Client: A phenylalanine sits on one of the target's strands, part of a nonpolar patch shared with a neighbouring helix. The target is a sensor histidine kinase from Methanobrevibacter, possibly just one domain of it, and I have an 89-residue minibinder for that site.

Target sequence: MSNDELVPLTLIINELVINTLKYAFAGFSKDYSKNIGLTATRKDDCAEFHYFDNGTGLASNFDPEKSTGLGWVIIRSLVSQLNGSYEVYSDNGMHFKIRFPLSD

Starting binder: NKFILKKKSQIKGNIVNAELIAEDDDKGIIRFNIKNKKMTIEEVKEILKLVLDIAADLFKFVLGIKDEEELKLIEKIKKALDKEIDKIN

Predicted starting complex, target first:
Amino acid sequence: MSNDELVPLTLIINELVINTLKYAFAGFSKDYSKNIGLTATRKDDCAEFHYFDNGTGLASNFDPEKSTGLGWVIIRSLVSQLNGSYEVYSDNGMHFKIRFPLSD
Amino acid sequence: NKFILKKKSQIKGNIVNAELIAEDDDKGIIRFNIKNKKMTIEEVKEILKLVLDIAADLFKFVLGIKDEEELKLIEKIKKALDKEIDKIN
């Protein structure tokens, strides 16, 4: 495990949480049970992280590769820096999965 | 090796419950439940800091971060992010 994975990963999570708190939960009542989840798995020399919120989800025409929002530009760059891949989709909120190799 | 951490935080009248479950040295789960009256920018900042602090524990566990240099880096990242978070408008 090296610093080359920790910094990008932390910054990705930072951008996702900002997006959830500022946008995904906007307009929801105080009575709505707001949840953020983060699952992490390491197997062999790979890591997989799964982030989700139960907020508003993504717009139906959302394409993370075409998004010009600063947060998604940053996320794409950081995933590339990790030599990883990602998937994002809506299912009762937003789901973000990233898989990347771990270096020694 | 199983590790369970539960935290409950109150931030300006908001309650954030957090549970970190780490097992078998290769998997961890964090869940945050947020109960709030209003999500102001100041509440967003404080909740973000809490989420990142607890997420760092997950990173340490799942990524096998035990080296003193790496642990110091995590603390430096957290401090730098706290400062940048305070600047959000």

How do they fit together?

Consultant: Every structure and binding effect here is a computed prediction, not a measurement. Your phenylalanine is the target's Phe49. The binder's third strand pairs with the target's strand from Lys34 to Arg42, its first helix lies between that strand and the target's helix, and its second helix covers the target's Asn3, Leu6, Val7 and Thr10. Each trial modifies the best design so far, called the reference, and is judged against it.

Client: The first trial combines Lys7→Leu in the binder's first strand with Leu81→Arg in its second helix. What happens?

Consultant: The pair ranks far worse, and the starting design stays the reference. Lys7 has no lasting contact with the target, while Leu81 only grazes the target's Thr10, Leu11 and Asn14. The variant cannot be placed reliably on the target, and those sparse original contacts do not explain so large a loss.

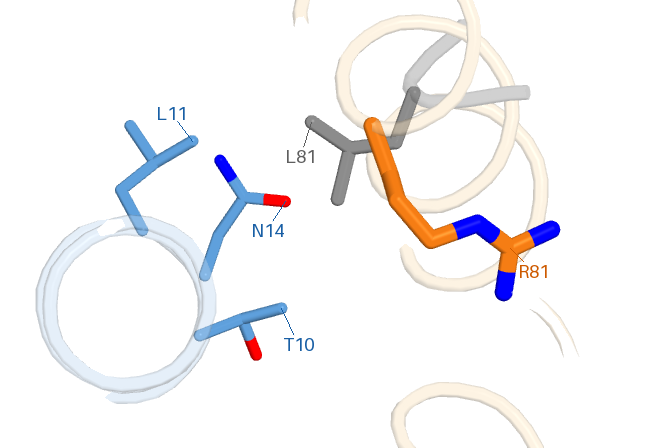
Leu81→Arg beside the target's Thr10, Leu11 and Asn14, with the old side chain gray, the new one orange and target residues blue. Here and below, any dashes link polar atoms that lie close in one sampled model; the discussion ignores those that don't recur across predictions.

Client: What about Leu58→Ala with Phe59→Tyr, in the first helix?

Consultant: Predicted affinity falls sharply, so neither is kept. In the reference, Leu58 rests on the target's Leu38 and Ala40, and Phe59 nestles among its Leu6, Leu9, Thr10, Ile13 and Phe49. No dependable arrangement emerges for the variant. Alanine removes nonpolar surface and tyrosine brings a hydroxyl into greasy surroundings, so either could be responsible.

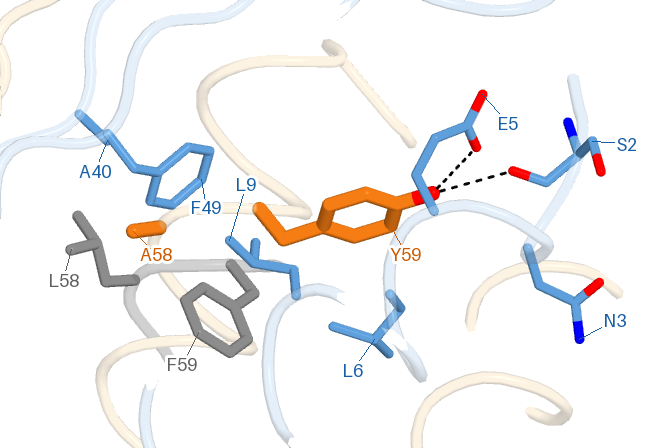
Phe59→Tyr and Leu58→Ala, with target residues including Leu6, Leu9, Ala40 and Phe49.

Client: And Asn36→Ser, in the loop after the third strand, with Ala56→Leu in the first helix?

Consultant: The modelled interaction gets stronger, making this the new reference. Serine keeps a hydrogen bond to the target's Lys34. Leu56 reaches the target's Thr10, where alanine has no stable contact, although the binder's Ile77 lets go of that threonine. A more compact loop residue and a fuller helix face may both help, but this trial cannot separate them.

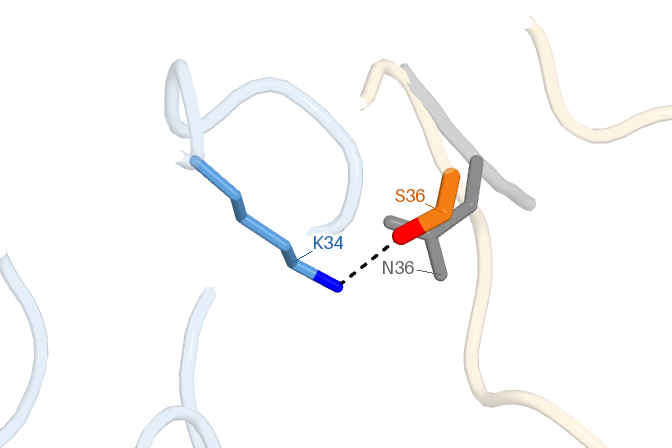
Asn36→Ser beside the target's Lys34.

Client: How does Leu58→Gln with Phe59→Gly fare?

Consultant: It is predicted to destabilize the complex greatly, and is dropped. There is no trustworthy bound structure to inspect. Glycine deletes the ring that spans the target's helix and strands, and it tends to loosen helices, while glutamine would offer a polar amide to the target's Leu38 and Ala40. Both plausibly undermine the nonpolar centre.

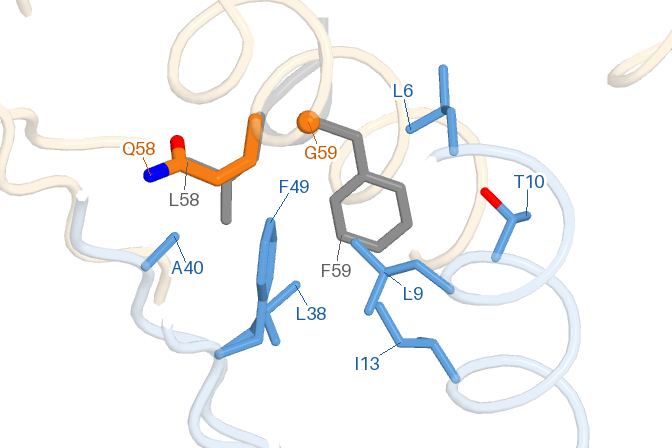
Phe59→Gly and Leu58→Gln, with target residues including Leu6, Ile13, Leu38 and Phe49.

Client: Suppose Leu58→Tyr comes with Glu70→Asp in the second helix.

Consultant: That ranks worse, so the reference stands. Tyr58 lies against the target's Leu38, Thr39 and Ala40 and hydrogen-bonds to the Ala40 backbone. Asp70 bonds to the target's Asn3, whereas glutamate only skims its Met1 and Ser2. However, the binder's Asp26 and Gly28 lose their backbone pairing with the target's Arg42 and Ala40. The bulkier ring may pry that end of the strand pair apart.

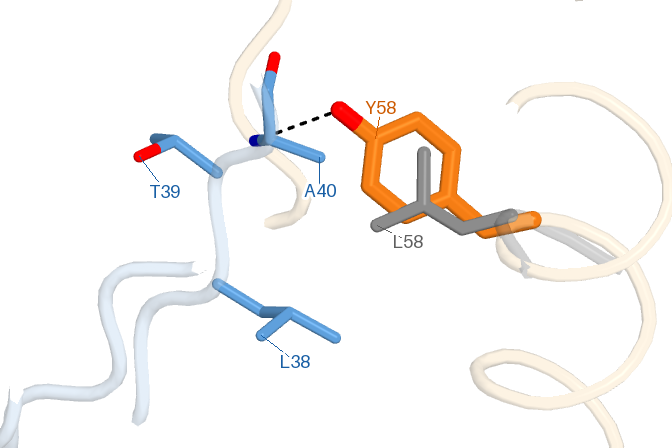
Leu58→Tyr with the target's Leu38, Thr39 and Ala40.

Client: What do Arg31→Trp in the third strand and Val62→Ile in the first helix do?

Consultant: Predicted affinity rises substantially, and both enter the reference. Arginine hardly meets the target's Ile36 and Gly37, but tryptophan lays its broad ring against Asn35, Gly37 and Phe52 there. Isoleucine keeps valine's contact with the target's Ala40, reaches its Phe49 and adds a backbone hydrogen bond to its Arg42. Both seem to cover more of the target's sheet, so the credit goes to the pair.

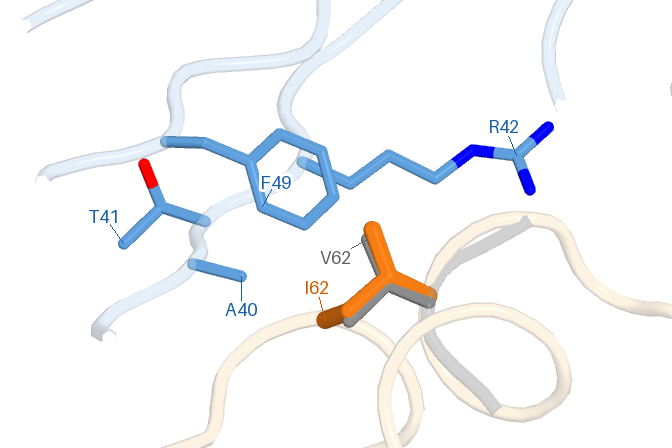
Val62→Ile with the target's Ala40, Thr41, Arg42 and Phe49.

Client: Next is Asn33→Tyr in the third strand, with Gly64→Lys in the loop between the helices.

Consultant: The modelled interaction gets weaker, and neither carries forward. Asn33 hydrogen-bonds to the target's Ser33 and Asn35, whereas tyrosine merely leans on Asn35. Lys64 makes fuller contact with the target's Arg42 than glycine does, but the binder's Trp31 loses the target's Asn35, and its Ser36 loses the bond to Lys34. The lost polar bonds probably outweigh the added surface.

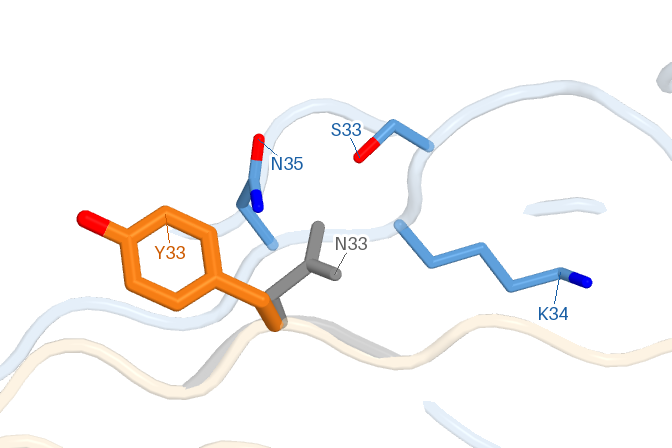
Asn33→Tyr with the target's Ser33, Lys34 and Asn35.

Client: What if Ser36→Asn restores the original loop residue, alongside Phe59→Tyr?

Consultant: This ranks far worse and is set aside. Tyr59 bonds to the backbone of the target's Ser2 and still touches Leu6 and Phe49, but gives up Leu9, Thr10, Ile13 and Leu38. That suggests the ring shifts to find its hydroxyl a partner. The binder's Asn36 also lacks serine's backbone bond to the target's Lys34, so both replacements may contribute.

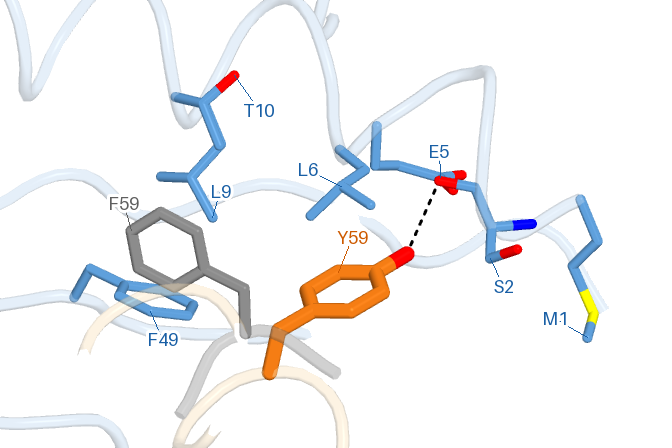
Phe59→Tyr with target residues including Ser2, Leu6, Leu9 and Phe49.

Client: And Leu52→Met alone, in the first helix?

Consultant: It is predicted to stabilize the complex, and joins the reference. Methionine retains leucine's contacts with the target's Ile13 and Asn14 and extends to Thr10. The second helix gains too, with Ile77 meeting the target's Leu6 and Val7, and Leu81 its Asn14. A longer, flexible, unbranched side chain apparently follows this helical surface better.

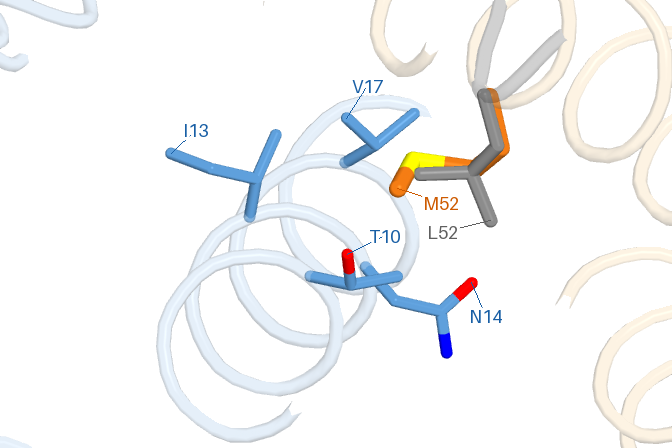
Leu52→Met with the target's Thr10, Ile13, Asn14 and Val17.

Client: What does Asp67→Glu do, in the loop between the helices?

Consultant: Predicted affinity is essentially unchanged, so aspartate stays. Neither residue holds a contact with the target, and the charge is the same. A new touch elsewhere, between the binder's Met39 and the target's Leu21, brings no evident benefit.

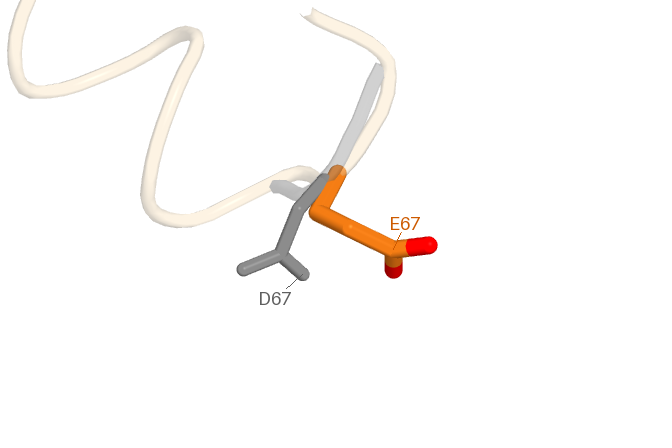
Asp67→Glu, with no target residue near enough to be drawn.

Client: How about Ser36→Gln by itself?

Consultant: The modelled interaction gets much weaker, and serine remains. Glutamine preserves the backbone bond to the target's Lys34. The binder's Ile41 loses the target's Lys22, while its Ile65 and Glu70 pick up the target's Ser2. These shifts hardly explain so large a drop, though the loop may accommodate a long side chain poorly.

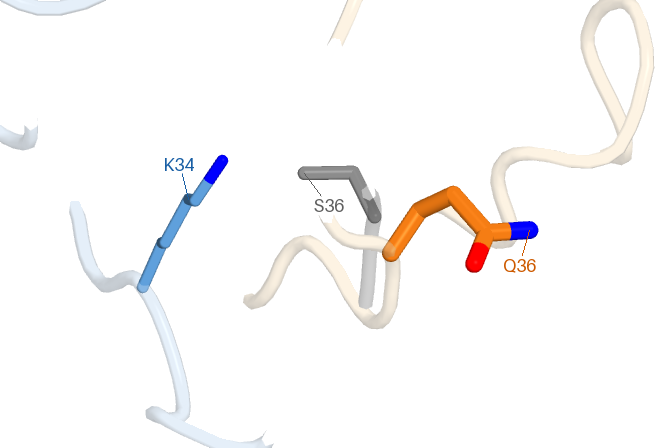
Ser36→Gln beside the target's Lys34.

Client: Take Phe32→Met in the third strand with Leu48→Gln in the first helix.

Consultant: Together they are predicted to destabilize the complex, so the reference holds. Met32 keeps the backbone pairing with the target's Ile36 but loses the ring's snug contact with it. Gln48 touches the target's Val17 and Ile18 as leucine does, adds Leu21, and hydrogen-bonds to Asn14 and the Ile18 backbone. Those bonds may not repay the cost of taking an amide out of water, or the missing ring may matter more.

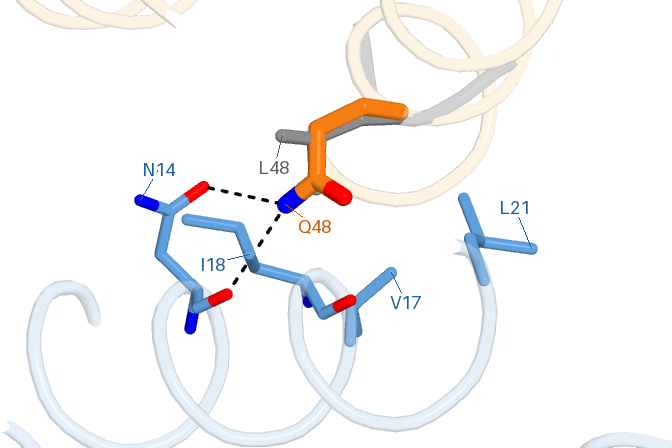
Leu48→Gln with the target's Asn14, Val17, Ile18 and Leu21.

Client: What comes of Ser36→Trp with Phe59→Leu?

Consultant: Predicted affinity falls steeply, and both are discarded. Tryptophan adds contacts with the target's Leu21 and Phe25, and leucine keeps the phenylalanine's partners except Leu38. Meanwhile the binder's Asn33 loses its bond to the target's Asn35, and its Ile41 parts from Lys22. Bulk at position 36 could be the trouble, as with glutamine, or leucine may underfill the pocket.

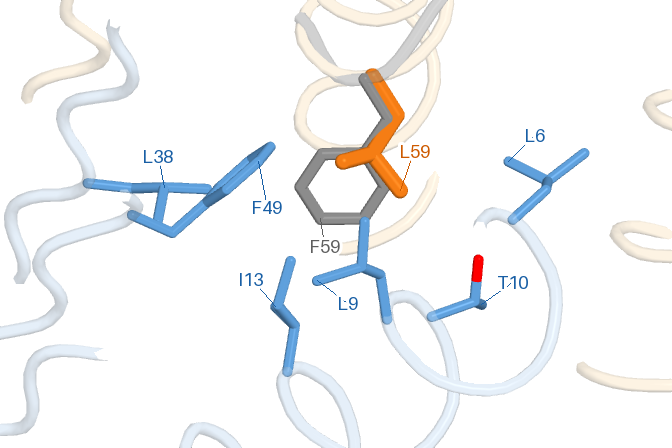
Phe59→Leu with the target's Leu6, Leu9, Thr10, Ile13, Leu38 and Phe49.

Client: And Ile30→Leu, in the third strand?

Consultant: It ranks about level with the reference, which keeps isoleucine. Both residues pair with the backbone of the target's Leu38 and rest against that residue, so the branching seems to matter little here.

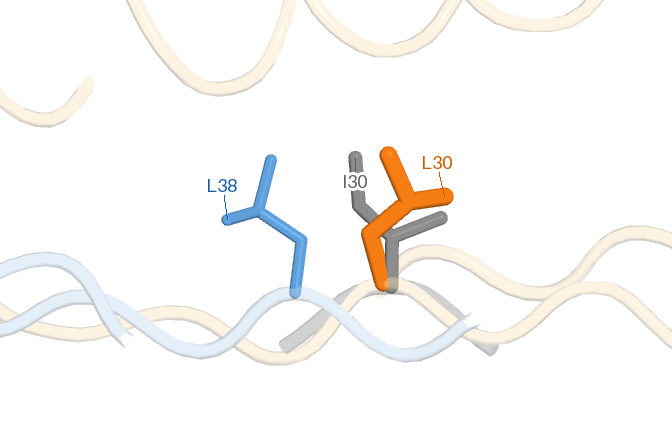
Ile30→Leu beside the target's Leu38.

Client: What about Leu81→Ile and Glu84→Lys, both in the second helix?

Consultant: The modelled interaction is about as strong as before, and neither is adopted. Isoleucine meets the target's Asn14 just as leucine does. Lys84 forms a salt bridge with the target's Glu15, where glutamate has no regular partner. Such bridges often yield little when water competes for the charges, which may apply here.

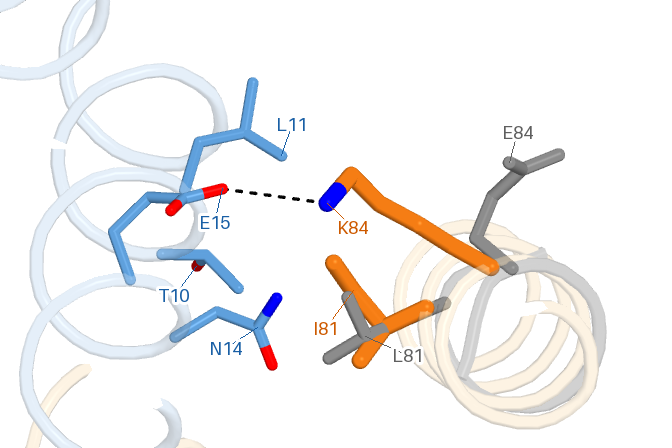
Leu81→Ile and Glu84→Lys with the target's Thr10, Leu11, Asn14 and Glu15.

Client: And Ile29→Val in the third strand, with Leu73→Lys in the second helix?

Consultant: Predicted affinity holds roughly steady, leaving the reference as it is. The shorter valine gives up most of the contact with the target's Thr39, while lysine still lies against its Asn3. The binder's Ser36 gains backbone pairing with the target's Lys30. Either these positions are tolerant or small effects cancel.

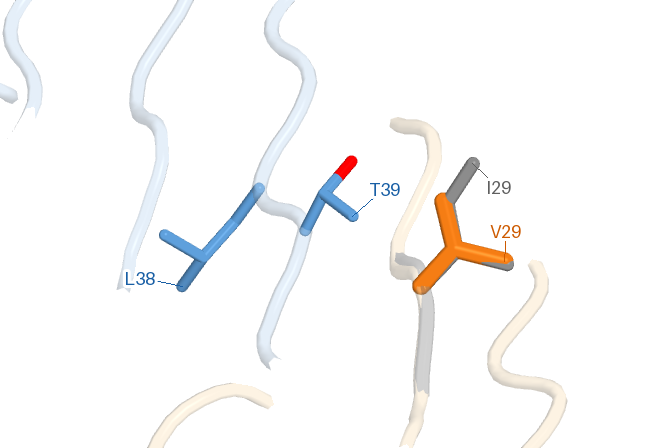
Ile29→Val with the target's Leu38 and Thr39.

Client: Which design is best overall?

Consultant: The one carrying Arg31→Trp, Asn36→Ser, Leu52→Met, Ala56→Leu and Val62→Ile. It ranks far better than the start, and its interface is predicted with confidence.

Final binder: NKFILKKKSQIKGNIVNAELIAEDDDKGIIWFNIKSKKMTIEEVKEILKLVMDIALDLFKFILGIKDEEELKLIEKIKKALDKEIDKIN

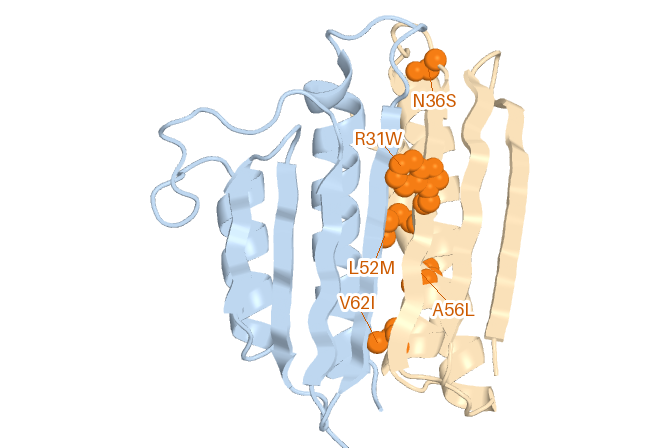
The whole final complex, with the target pale blue, the binder pale orange and side chains that differ from the start as orange spheres.

Client: So what does this target want from a binder?

Consultant: The predictions favor a paired strand beside a nonpolar helix face. On the binder's strand, they favor intact backbone bonds from Asp26 to Ile34, isoleucine or leucine at 30, aromatic rings at 31 and 32, and a hydrogen-bonding asparagine at 33, followed by a small serine at 36. On the first helix, they favor leucines at 48, 56 and 58, flexible methionine at 52, and Phe59 and Ile62 against the target's Phe49. Of these positions, only 30, 36 and 52 are varied alone, so the other preferences are inferred from paired replacements.

The predictions argue against long side chains at 36, polar groups at 48, 58 or 59, and shrinking 58 or 59. They also give little reason to chase a salt bridge at the edge, or any new contact that comes at the expense of strand pairing or the nonpolar centre.